User: A phenylalanine, next to last in the chain, marks this site on the very short patch repair endonuclease from Veillonellaceae. The binder is an antibody Fv, its heavy (HC) and light (LC) chains each numbered sequentially.

Target: MARIRSKDTKSEIWLRKKLFAKGYRYRKNVKNVKGHPDAWFSRYNIALFIHGCFWHRHKGGRYAYMPKSRIEFWTDKFQKNVERDQTVRNELEAARIKMLIIWECMIKQMMRQEQYSDEVLNQIEDFL

Starting binder: VH: QVQLVQSGAEVKKPGSSVKVSCKASGGTFNKYRVSWVRQAPGQGLEWMGGIIPLLQAINYAQKFQGRVTITADESSAYMELSSLRSEDTAVYYCATDSKKPGRNGLAYWGQGTLVTVSS VL: DIQMTQSPSTLSASVGDRVTITCRASQNINKRLAWYQQKPGKAPNLLIYKASNLHTGVPSRFSGSGSGTEFTLTISSLQPDDLATYYCQQSRRLYTFGQGTKVEVK

Reply: That phenylalanine, F127, meets HC I52, A57 and N59 of the CDR-H2 loop, which also pairs with a target strand. All structures and outcomes here are computed, and none is measured.

User: Does HC R33K leave binding unchanged?

Reply: No, predicted binding goes up, making this the running best. In CDR-H1, R33 grazes target D126, while lysine has no lasting contact. HC N59 gains a hydrogen bond to target K98, so the benefit may be indirect.

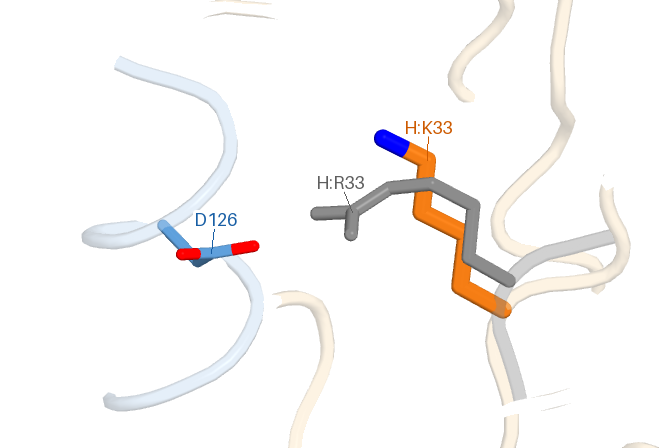
HC R33K near target D126, with the old side chain gray, the new one orange and the target blue. Throughout, dashed lines are the polar contacts of just the one model drawn; the text follows the consensus of the predictions, so the two can differ.

User: What happens to affinity with HC G105N?

Reply: Predicted affinity holds steady. Neither residue engages the target from this CDR-H3 position, and the running best stays.

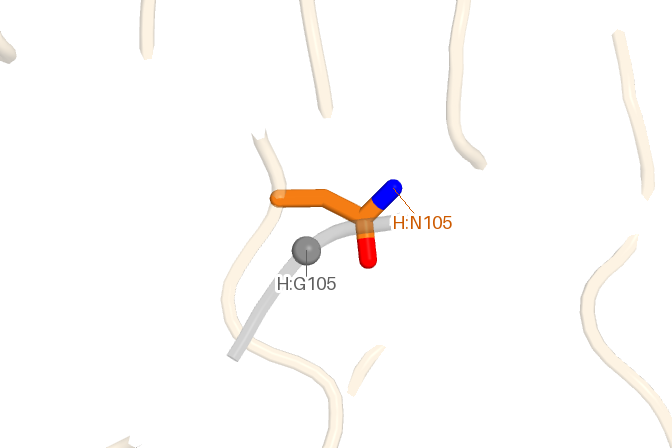
HC G105N, with no target residue close enough to draw.

User: Are HC N104R and LC L94S together neutral?

Reply: No, they are predicted to help, and both carry forward. N104 in CDR-H3 has no steady partner, whereas arginine lies against target D126 and forms a salt bridge, the likely source of the gain. LC 94 stays out of contact, though neither change is tried alone.

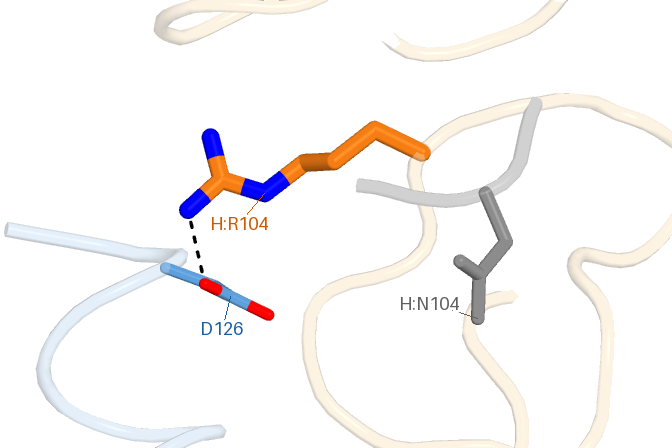
HC N104R by target D126, with the old binder laid onto the new pose.

User: Is HC L54P with LC R93F worth synthesizing for tighter binding?

Reply: No, it is predicted to bind worse. Leucine rests against target M106, which proline only brushes. LC 93 loses target Y44, and HC N59 loses its K98 hydrogen bond and F127 contact. Proline may distort CDR-H2, but either change could be responsible.

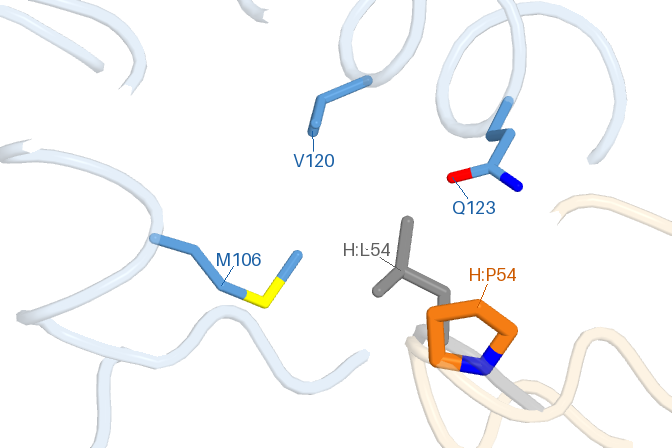
HC L54P near target M106, V120 and Q123.

User: Should HC K31N count as a gain-of-binding variant?

Reply: No, it is neutral in the predictions and is not kept. Both side chains merely skim target E119 and Q123.

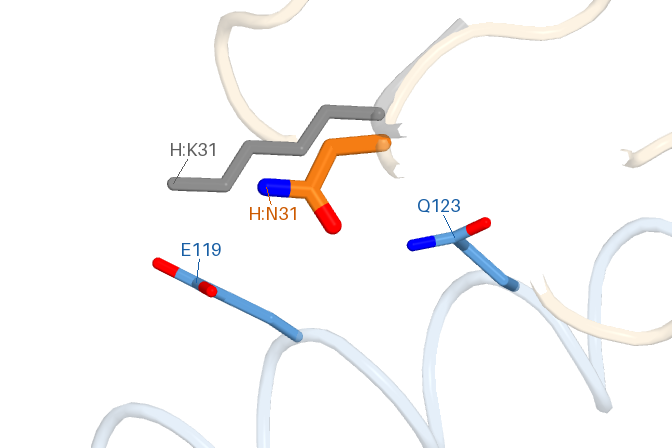
HC K31N beside target E119 and Q123.

User: Say what HC N30Q, L54Q, Q56D and I58V do to the interaction.

Reply: They loosen it, as modelled. Q54 adds a hydrogen bond to target Q123, and D56 a salt bridge with target R89. But HC I52 and N59 come off F127, and lost nonpolar contact may outweigh the new bonds.

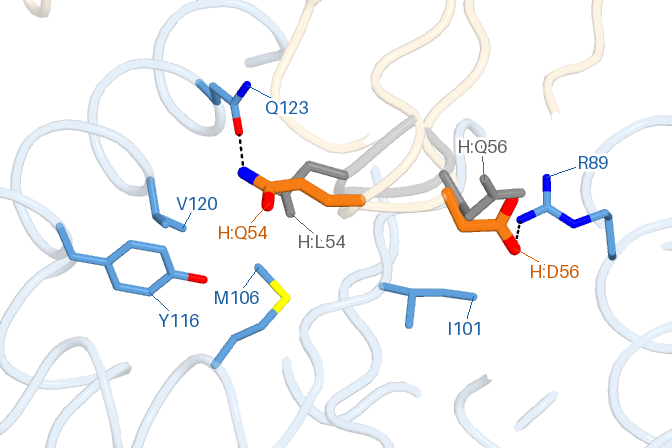
HC L54Q and Q56D near target R89, I101, M106 and Q123.

User: Do HC K31N and N59S with LC R32Y and S94D leave binding unchanged?

Reply: No, computed binding goes up, giving a new running best. LC D94 in CDR-L3 forms a salt bridge with target K98 that serine could not. HC S59 keeps the K98 hydrogen bond but gives up F127, HC N31 now hydrogen-bonds to target Q123, and LC 32 remains unengaged. Charge pairing plausibly helps, though the credit cannot be divided.

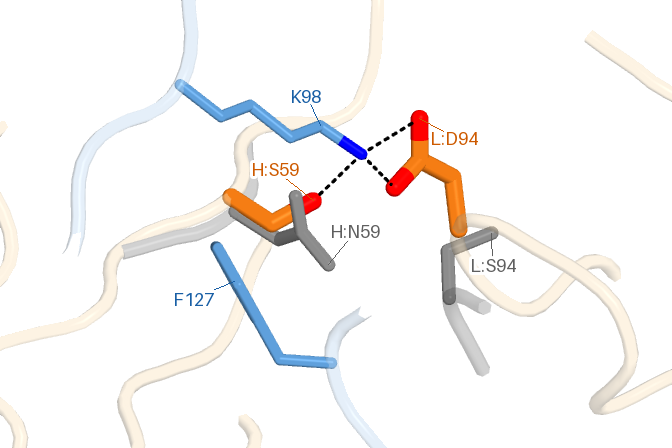
HC N59S and LC S94D near target K98 and F127.

User: What does HC N30S do to affinity?

Reply: Predicted affinity is about the same, so the running best stands. Neither side chain holds on to the target.

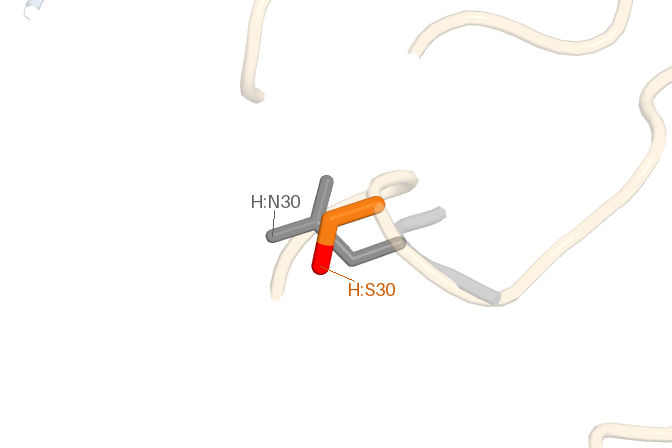
HC N30S, with no target residue within drawing range.

User: Is HC L55D a neutral change?

Reply: No, it is predicted to be severely detrimental, with no reliable pose. L55 nestles against target I102, Q123 and I124 while its backbone hydrogen-bonds to that of I101. Burying a charge in this largely nonpolar pocket is probably too costly.

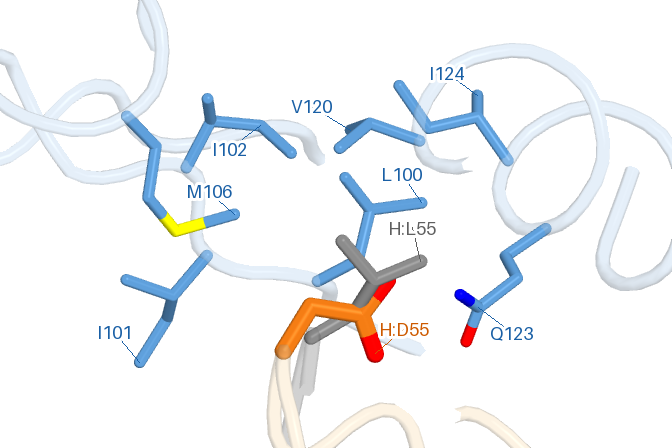
HC L55D laid onto the earlier pose, among target L100, I101, I102, Q123 and I124.

User: Is a variant with HC N31E, L55V, I58V and S59L worth making?

Reply: No, predicted binding is far worse, and no dependable pose emerges. Valine may underfill the L55 pocket, and leucine cannot replace the S59 hydrogen bond to target K98, but these explanations are tentative.

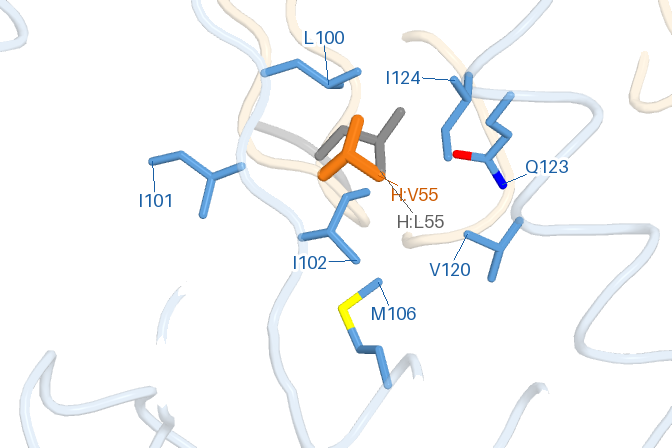
HC L55V near target L100, I101, I102 and I124.

User: Do HC I52V, L55Y, Q56N and G102Y give a gain of binding?

Reply: No, the prediction is a large loss. Y55 spreads to target M106, V120 and F127, and Y102 hydrogen-bonds to target D126. However, Y55 leaves I124, and HC 31, 52 and 54 lose their hold on Q123. Tyrosine may be too bulky for the pocket, though it is not tried alone.

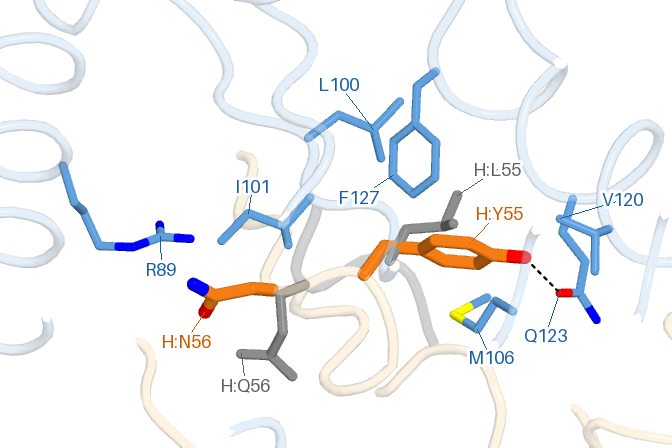
HC L55Y and Q56N near target R89, I101, M106, Q123 and F127.

User: Say what HC N31H, I52L and L54W with LC R93V do.

Reply: They greatly loosen the modelled interaction. W54 reaches additional target residues, Y116, E119 and V120. Yet L52 misses F127, HC 31 loses its Q123 hydrogen bond, and the HC R104 salt bridge with D126 breaks. The wider contact apparently cannot compensate.

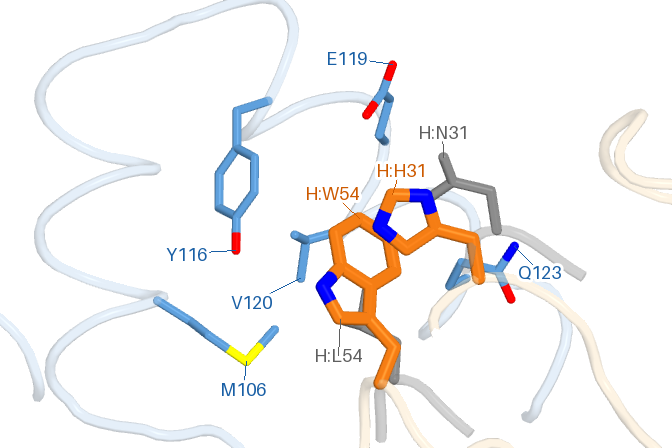
HC L54W and N31H near target M106, Y116, E119, V120 and Q123.

User: Does HC Q56E leave binding unchanged?

Reply: Yes, essentially unchanged in the predictions, so it is not adopted. The backbone hydrogen bond to target R89 persists. Glutamate adds contact with I101 and a hydrogen bond to W103, perhaps offset by HC N31 losing its bond to Q123.

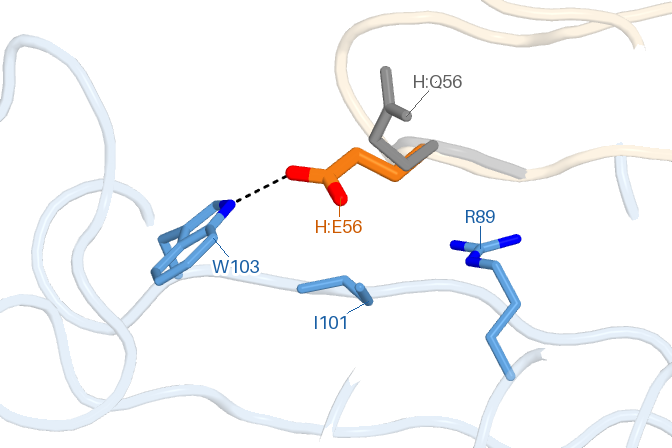
HC Q56E beside target R89, I101 and W103.

User: What happens to affinity with HC L54F, L55M, I58R and R104N?

Reply: Predicted affinity falls. F54 and M55 preserve the leucines' contacts. R58 pairs with target E93 but sits near positively charged R89, and N104 forfeits the D126 salt bridge. That forfeit is a plausible cause, consistent with the earlier gain involving N104R.

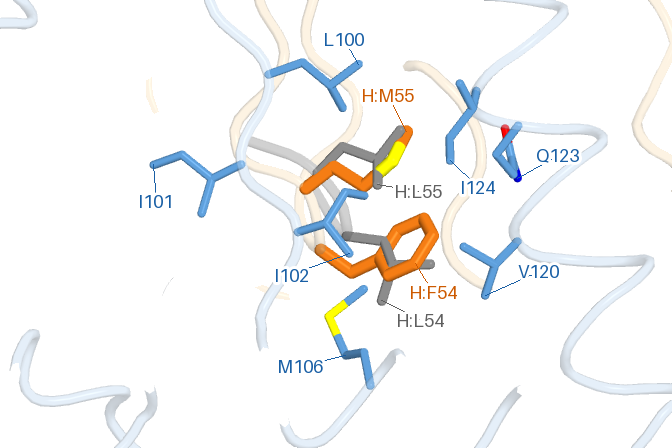
HC L55M and L54F near target L100, I102, M106, Q123 and I124.

User: Are HC N31T, I52F, I58T and P101E neutral together?

Reply: No, they are predicted to be detrimental. F52 adds contact with target D126, but T31 loses Q123 and E101 loses N122. The backbone hydrogen bonds from HC L55 to target I101 and HC Q56 to target R89 also vanish, suggesting that the larger ring displaces CDR-H2.

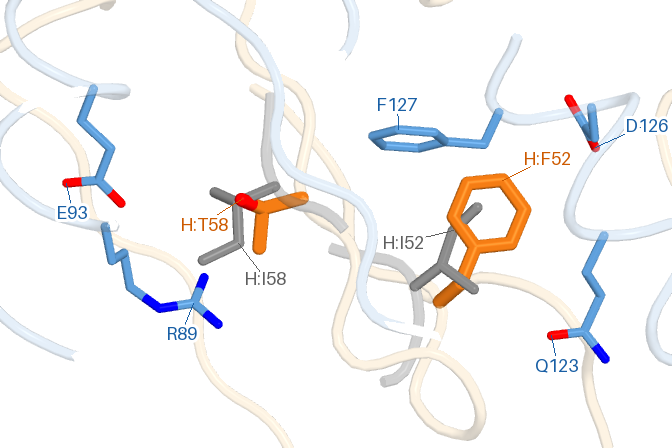
HC I52F and I58T near target R89, E93, Q123, D126 and F127.

User: Which design is best overall?

Reply: The one from the seventh trial, carrying HC K31N, R33K, N59S and N104R with LC R32Y and L94D. It is predicted to bind far better than the start, with moderate confidence in the interface.

Final binder: VH: QVQLVQSGAEVKKPGSSVKVSCKASGGTFNNYKVSWVRQAPGQGLEWMGGIIPLLQAISYAQKFQGRVTITADESSAYMELSSLRSEDTAVYYCATDSKKPGRRGLAYWGQGTLVTVSS VL: DIQMTQSPSTLSASVGDRVTITCRASQNINKYLAWYQQKPGKAPNLLIYKASNLHTGVPSRFSGSGSGTEFTLTISSLQPDDLATYYCQQSRRDYTFGQGTKVEVK

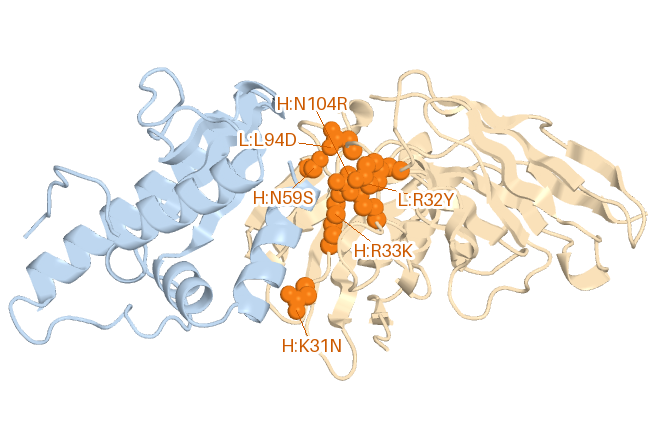
The final complex, with the target pale blue, the binder pale orange and changed side chains as orange spheres.

User: What does this target want from a binder?

Reply: The predictions favor a medium-sized, nonpolar core in CDR-H2: HC L55 against target I102 and I124, L54 against M106, and I52 and A57 against F127, with backbone hydrogen bonds to I101 and R89. Around it they favor complementary charges, HC R104 for target D126 and LC D94 for K98, and small polar residues, HC N31 for Q123 and HC S59 for K98.

They argue most clearly against aspartate at HC 55. Aromatics at HC 52, 54 or 55 also fare poorly, though only ever alongside other changes. Extra contacts that come at the expense of the existing ones are not predicted to pay.